The binder, a nanobody, covered a mostly helical face of the bacterial ribonuclease VapC, where a hydrophobic patch lay among acidic and basic side chains. All structures and binding effects here were computed rather than measured, so experiments might show otherwise.

Target sequence: MSAEPWFVDTNVLVYIFDDDSPRKQKVARELLDEEADRIVLSTQVLSEFYVTVTRKLARPLSTDRAIEALDALCDLPIHTLGTEVVRLAVRRSARSQVSYWDALIIETALAAGATVLLTEDLQDGQKFGDLRVANPLLGRPT

Starting nanobody: QVQLVESGGGLVQAGGSLRLSCAASGSIRNFLGLGWYRQAPGKQRELVAAIHINGDYEYADSVKGRFTLSRDNAKNTVYLQMNSLKPEDTAVYYCNVRRSGRYWGQGTQVTVSS

This is the structural model for those sequences.
């Protein structure tokens, strides 16, 4: 079945490796296992992922483990951030109450062609054009 | 793309053991997931054992304690040690690797006689 792309925010990927949050870990792991063929990421998400899993988890990954995980994630479609996405994000944050960093994720997901943005950090069900925000901890998007 | 070659299947009496092998054409350190599925005649393919991206192992309830998944990264090979085999374990066993897509071997038949 052809799948519409889902853009996954950094925190959702990080939960897969967060042994201190076993419920969130299970949800995120199952999302990756079951929906990988529709998942898209970005170069920013990969960068933030590496820093977070090596430096910010209560039980950080070793560099070797983080490199292995990163290399595996690079098998997914990866959107490279260009200057146009940055400019769109600046304009969105200037005209709305969305922070620049949230605007950047939104504009990146749109540029990657995603119809769903999976994140905890925005309101579940909120829409930005053809993009819908879904919190995967509240259930799978429809 | 990834090529997978399974071996080690065959006929064995109930209570016996088999070790399945799956040789991959590339590194198995960097897959999104690795494991084994099985399909009995007239049934849907089901998960048997998997290694997830975070390093956790998952086993179907029906095989826990009897089957052990392992890998040898230097040989790019995934193993399934199957002990205490039952007639219900009779199926075609498929190696599975997930990267940008799902890749399957041709399958190896396991038949457990009573």
């Amino acid at each position: 079945m052809s799948a519409e792309p889902w853009f996954v925010d950094t925190n959702v990927l990080v939960y897969i490796f967060d042994d201190d949050s076993p419920r969130k870990q299970k949800v995120a792991r199952e999302l990756l296992d079951e929906e990988a063929d529709r998942i898209v990421l970005s170069t920013q998400v990969l960068s933030e992922f590496y820093v977070t899993v090596t430096r910010k988890l209560a039980r950080p990954l070793s560099t070797d483990r983080a490199i292995e995980a990163l290399d595996a994630l690079c098998d997914l479609p990866i959107h490279t951030l260009g200057t146009e996405v940055v400019r769109l994000a600046v304009r969105r944050s200037a005209r709305s109450q969305v922070s620049y960093w949230d605007a950047l994720i939104i504009e990146t997901a749109l540029a990657a062609g995603a119809t769903v943005l999976l994140t905890e950090d925005l309101q579940d069900g909120q829409k930005f054009g053809d993009l819908r925000v879904a919190n995967p901890l509240l259930g799978r998007p429809t | 793309q990834v090529q997978l070659v399974e071996s080690g299947g065959g006929l064995v009496q109930a209570g016996g053991s088999l070790r399945l092998s799956c040789a991959a054409s590339g590194s198995i350190r960097n897959f999104l997931g690795l494991g084994w599925y099985r399909q009995a005649p007239g049934k849907q393919r089901e998960l048997v054992a998997a290694i997830h991206i975070n390093g956790d192992y998952e086993y179907a309830d029906s095989v826990k304690g009897r089957f052990t998944l392992s890998r040898d990264n230097a040989k790019n090979t995934v193993y399934l040690q199957m002990n205490s085999l039952k007639p219900e374990d009779t199926a075609v066993y498929y190696c599975n690797v997930r990267r940008s897509g799902r890749y399957w071997g041709q399958g190896t038949q396991v038949t457990v006689s009573s």

Residues are numbered sequentially along each chain, not by an antibody scheme. At the start, the binder's Leu32 in CDR1 and Ile53 in CDR2 lay on the patch around target Ala72 and Leu73. From CDR3, Arg98 and Arg99 formed salt bridges with target Asp33 and Asp75, respectively.

In the predictions, Leu32Asn appeared to compromise binding severely. The binder's leucine had rested against target Ala72, Leu73 and Leu76, whereas the asparagine variant could not be placed reliably on the target. A polar amide was probably a poor partner for those nonpolar side chains, and the leucine stayed.

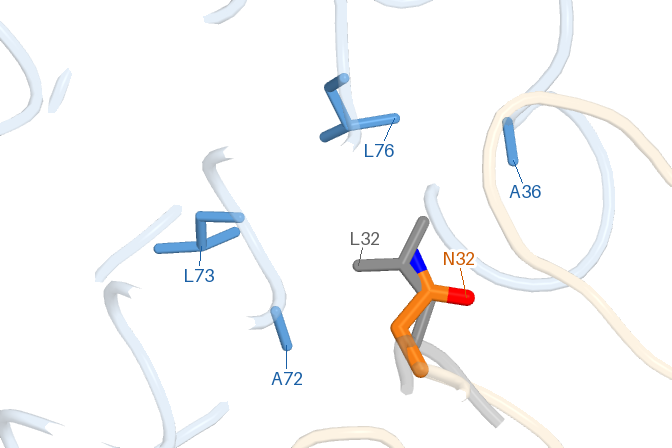
Leu32Asn is shown with the old side chain in gray, the new one in orange, and target Ala36, Ala72, Leu73 and Leu76 in blue. These views use one predicted model apiece and draw its polar contacts as dashes; the text follows the consensus of the predictions, so the two can differ.

With Ile53Gly in place, predicted binding fell sharply. The isoleucine had reached target Phe17, Leu32, Ala72 and Leu73, and without it the binder's position became uncertain. Glycine offers no side chain to cover such a patch and also loosens a loop, either of which could explain the loss. The mutation was dropped.

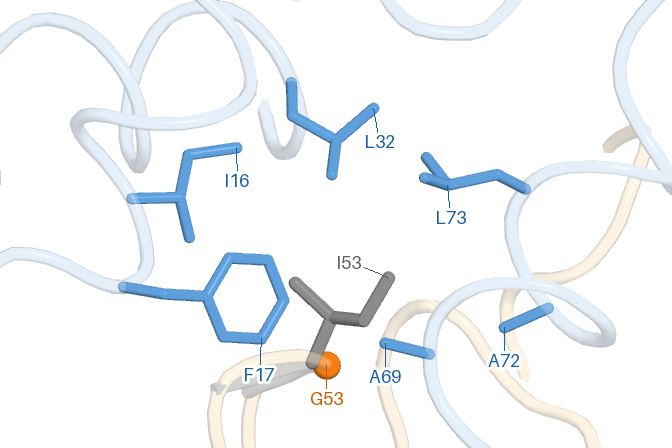
Ile53Gly is laid onto the earlier design's pose, beside target Phe17, Leu32, Ala72 and Leu73.

Modeling suggested that, upon Ser100Phe, the binder lost much of its affinity. This CDR3 serine had only grazed target Asp75, and the variant gave no trustworthy complex to inspect. A bulky aromatic ring may have fitted badly at this acidic edge. The starting design remained the best so far.

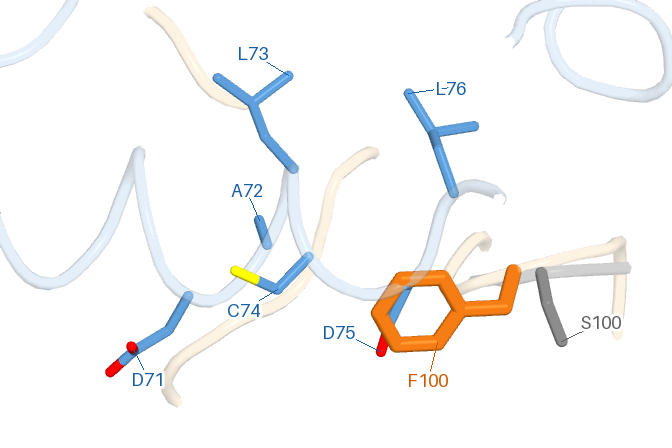
Ser100Phe is superimposed on the earlier design's pose, near target Asp71, Asp75 and Leu76.

Arg98Glu appeared to weaken modeled binding greatly and was set aside. The arginine had leaned on target Asp33, pairing with its charge and hydrogen-bonding to its backbone. No dependable binding mode emerged with glutamate, which presumably replaced that attraction with repulsion between carboxylates.

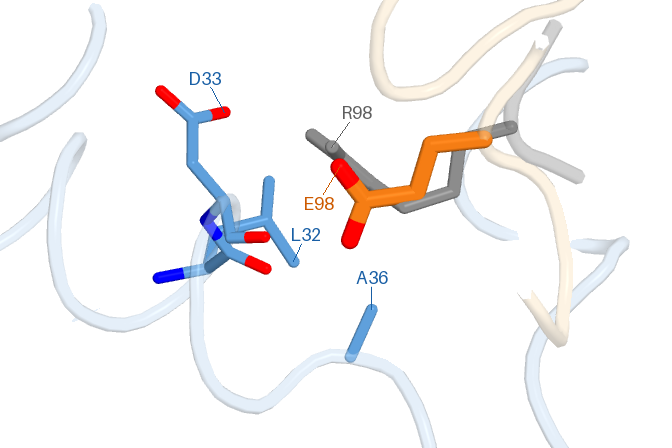
Arg98Glu is shown with target Leu32, Asp33 and Ala36.

With Gly55Leu in CDR2, predicted binding rose. The glycine had scarcely reached target Arg65, while leucine lay against it, plausibly using the nonpolar stretch of the arginine side chain. That contact seemed to outweigh the loss of a hydrogen bond from the backbone of binder Asn54 to the same arginine. Leu55 was carried forward.

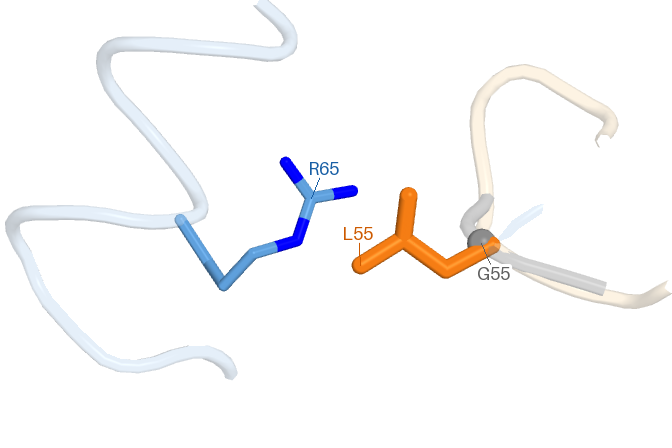
Gly55Leu is shown next to target Arg65.

Modeling suggested that Asn54Asp and Leu55Ala together cost the binder a great deal of affinity. Asn54 had touched target Ile16 and Phe17 and hydrogen-bonded to the Ile16 backbone, while Leu55 had covered target Arg65. The variant found no convincing placement. Aspartate lacks the amide's hydrogen-bond donor and alanine has little reach, but their effects could not be separated. Neither was kept.

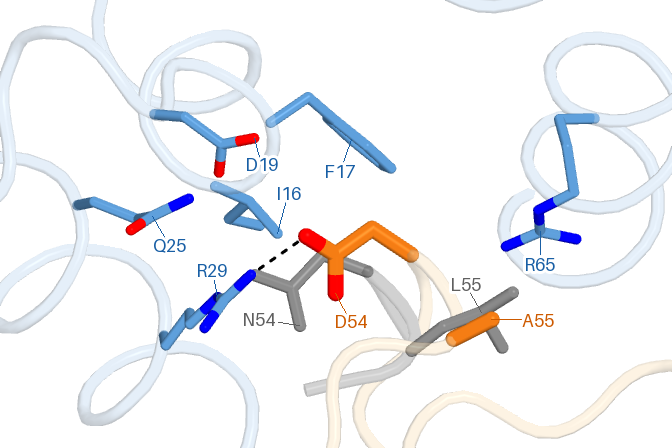
Asn54Asp and Leu55Ala are shown among target Ile16, Phe17, Asp19 and Arg65.

Asn30His, in CDR1, appeared to boost computed binding. The asparagine had contacted target Asp71 and Ala72, and histidine kept both while extending to target Glu68. Its ring probably covered more of this helical surface. His30 joined Leu55 in the best design so far.

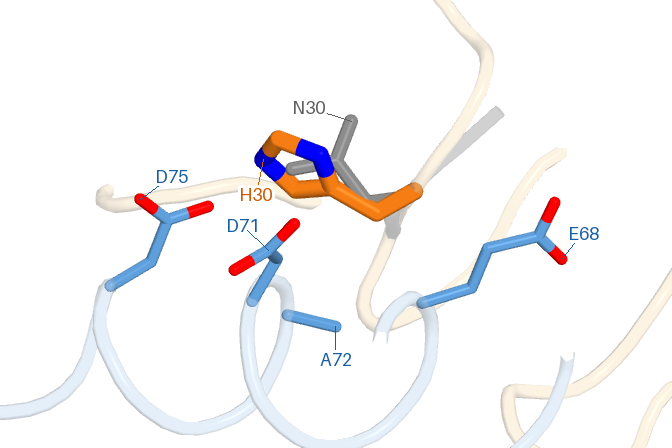
Asn30His is shown with target Glu68, Asp71, Ala72 and Asp75.

With Ser100Arg in place, predicted binding fell. Like serine, arginine touched target Asp75, and it also reached target Pro77, but it formed no salt bridge. Elsewhere, binder Arg29 regained a salt bridge with target Glu68, and binder Arg98 lost a hydrogen bond to the backbone of target Leu32. The long side chain may have shifted CDR3, and the serine was retained.

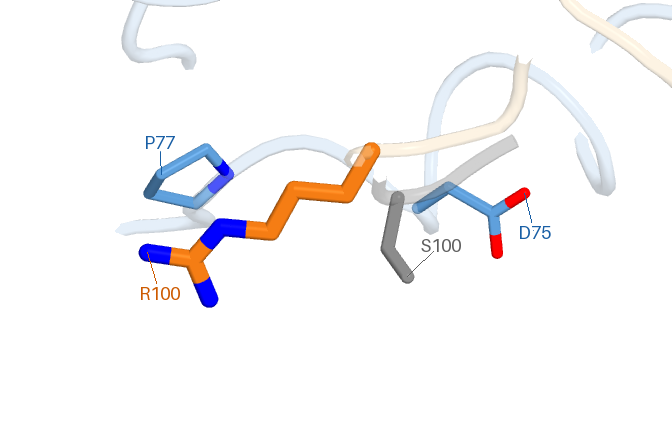
Ser100Arg is shown beside target Asp75 and Pro77.

Upon Ser100Leu, the modeled binder lost affinity. Leucine met target Asp75 as serine had, and the bridge between binder Arg29 and target Glu68 appeared again, so the contacts did not explain the decline. Added bulk was the feature it shared with phenylalanine and arginine. This variant was also discarded.

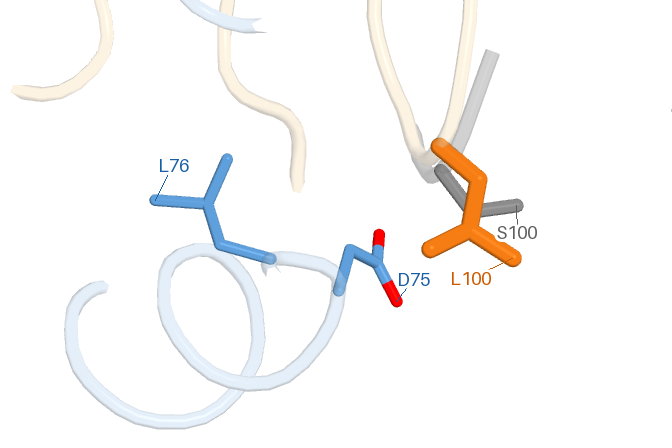
Ser100Leu is shown beside target Asp75 and Leu76.

Ser100Asn appeared to be neutral for predicted binding. The contact with target Asp75 persisted, suggesting that a compact polar residue was tolerated where larger ones were not. With no clear gain, the design kept its serine.

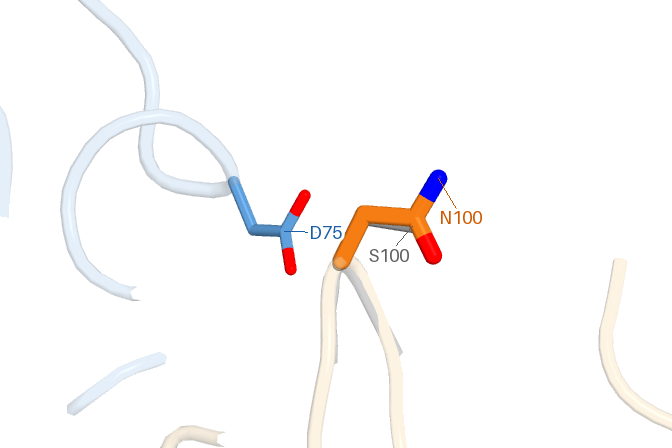
Ser100Asn is shown beside target Asp75.

With Leu32Phe and Gly33Lys together in CDR1, predicted binding rose markedly. Phenylalanine kept the leucine's contacts with target Leu32, Ala72 and Leu76, and added target Ala36 and Leu73 relative to the best design so far. Lysine lay against target Asp33 and formed a salt bridge with it, where glycine had made no lasting contact. Fuller coverage of the patch and the new charge pair were both plausible contributors, though neither mutation was tried alone.

The neighboring contacts changed too. Binder Arg98 gave up its hydrogen bond to the backbone of target Leu32, but met target Ala36 and paired with target Asp37. The backbone of binder Ser100 gained a hydrogen bond to target Asp75, while binder His52 lost one to target Asp33. Both mutations were carried forward.

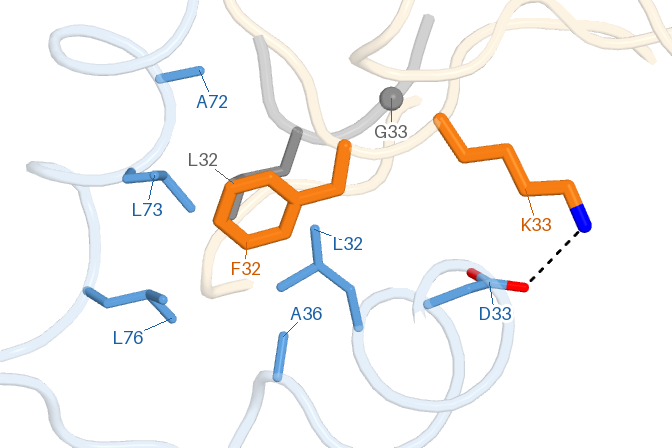
Leu32Phe and Gly33Lys are shown with target Leu32, Asp33, Ala36, Ala72, Leu73 and Leu76.

Modeling suggested that the binder lost affinity upon Asn54Met. Methionine kept the contact with target Phe17 and reached target Leu61, but no longer touched target Ile16 or hydrogen-bonded to it or to target Arg65. Binder Ile53 also came away from target Leu32. Although binder Asp56 no longer sat near the like-charged target Asp19, a long nonpolar side chain seemed to seat CDR2 less well than a short polar one. Asn54 stayed.

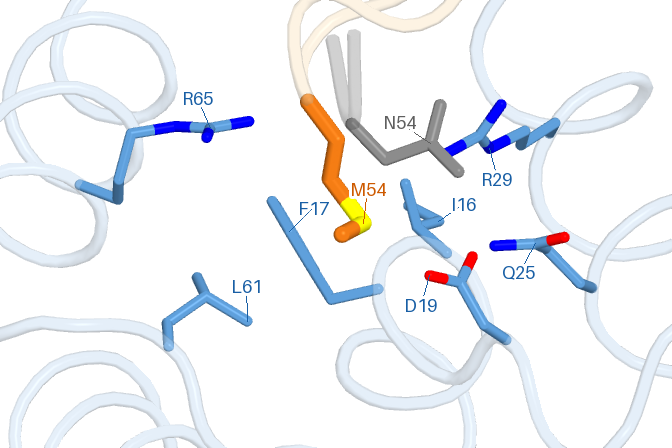
Asn54Met is shown among target Ile16, Phe17, Leu61 and Arg65.

The pair Arg98Tyr and Ser100Met appeared to compromise computed binding heavily. Tyrosine still lay on target Asp33 and Ala36, and hydrogen-bonded to the backbone of Ala36 instead of Asp33, but the salt bridge to target Asp37 was gone. Methionine touched target Asp75 without any of the serine's hydrogen bonds. Binder Lys33 also lost target Asp33, and binder Phe32 lost target Leu73, although binder His52 recovered its bond to target Asp33. Lost charge, added bulk or both could have been responsible, and neither mutation was adopted.

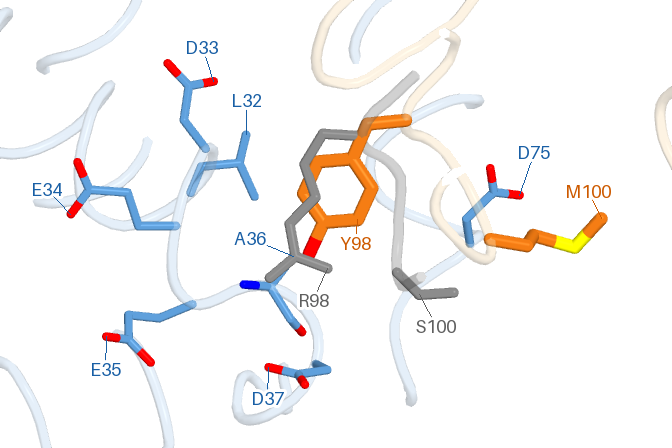
Arg98Tyr and Ser100Met are shown with target Asp33, Ala36, Asp37 and Asp75.

With Asn54Ser in place, predicted binding stayed about level. Serine preserved the contact with target Phe17 and the hydrogen bond from its own backbone to target Arg65. It let go of target Ile16 but hydrogen-bonded to target Arg29, which may have compensated. The best design so far kept asparagine.

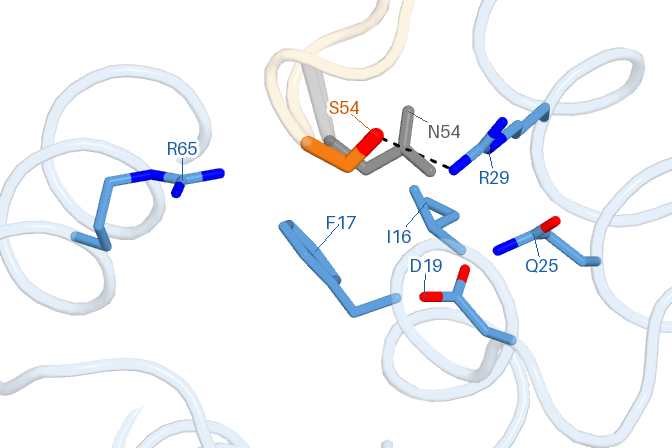
Asn54Ser is shown among target Ile16, Phe17, Arg29 and Arg65.

Modeling suggested that, upon His52Tyr in CDR2, the binder roughly retained its affinity. Both rings rested against target Arg29, so either seemed able to supply a flat surface for the arginine. The histidine was left in place.

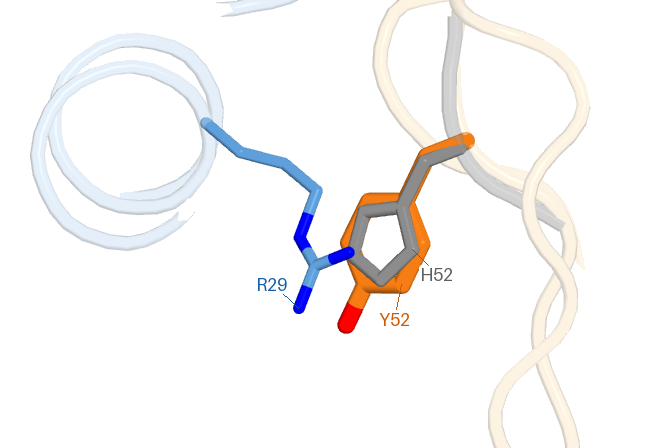
His52Tyr is shown next to target Arg29.

Arg29Lys, in the binder's CDR1, appeared to make little difference to predicted binding and was not taken up. Arginine had formed a salt bridge with target Glu68, whereas lysine held no consistent contact. That bridge had come and gone in earlier variants and probably contributed little.

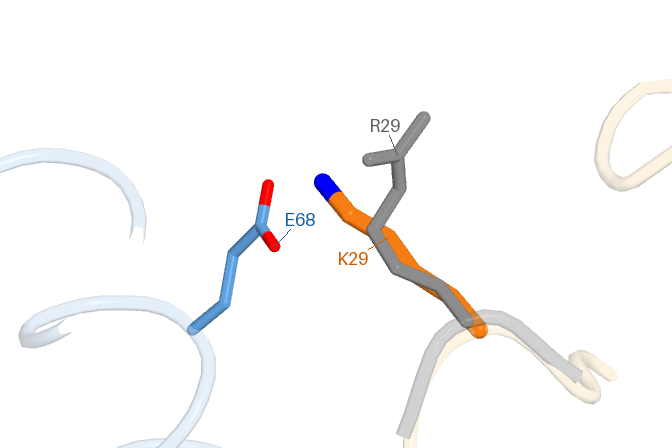
The binder's Arg29Lys is shown next to target Glu68.

The best design overall carried Asn30His, Leu32Phe, Gly33Lys and Gly55Leu. It was predicted to bind far better than the starting nanobody, and its interface was modeled with confidence.

Final nanobody: QVQLVESGGGLVQAGGSLRLSCAASGSIRHFFKLGWYRQAPGKQRELVAAIHINLDYEYADSVKGRFTLSRDNAKNTVYLQMNSLKPEDTAVYYCNVRRSGRYWGQGTQVTVSS

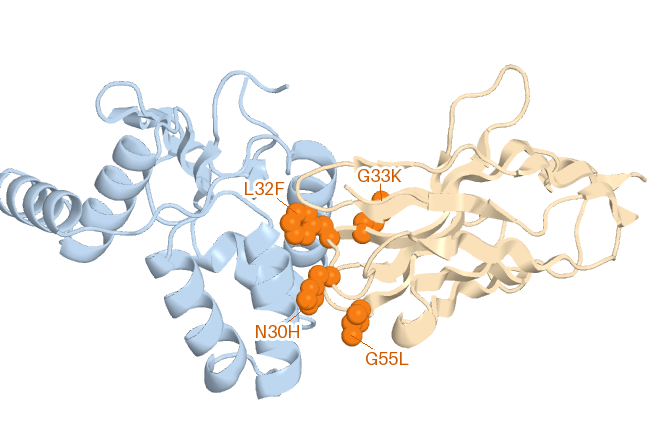
The whole final complex is shown with the target in pale blue, the binder in pale orange, and the side chains that differ from the start as orange spheres.

Against this target, the predictions favored substantial hydrophobic side chains at binder positions 32 and 53, over the patch formed by target Phe17, Leu32, Ala72, Leu73 and Leu76. Beside it, they favored positive charge facing target Asp33 and Asp37, supplied by binder Arg98 and by Lys33, which was tested only alongside Phe32. Binder His30 and Leu55 usefully extended the interface toward target Glu68 and Arg65. Compact polar residues, serine or asparagine, suited binder positions 54 and 100, while position 52 accepted histidine or tyrosine and position 29 arginine or lysine. The predictions argued against a polar residue at binder position 32, removal of the side chain at 53, an acid at 98, a long nonpolar residue at 54 and bulk at 100.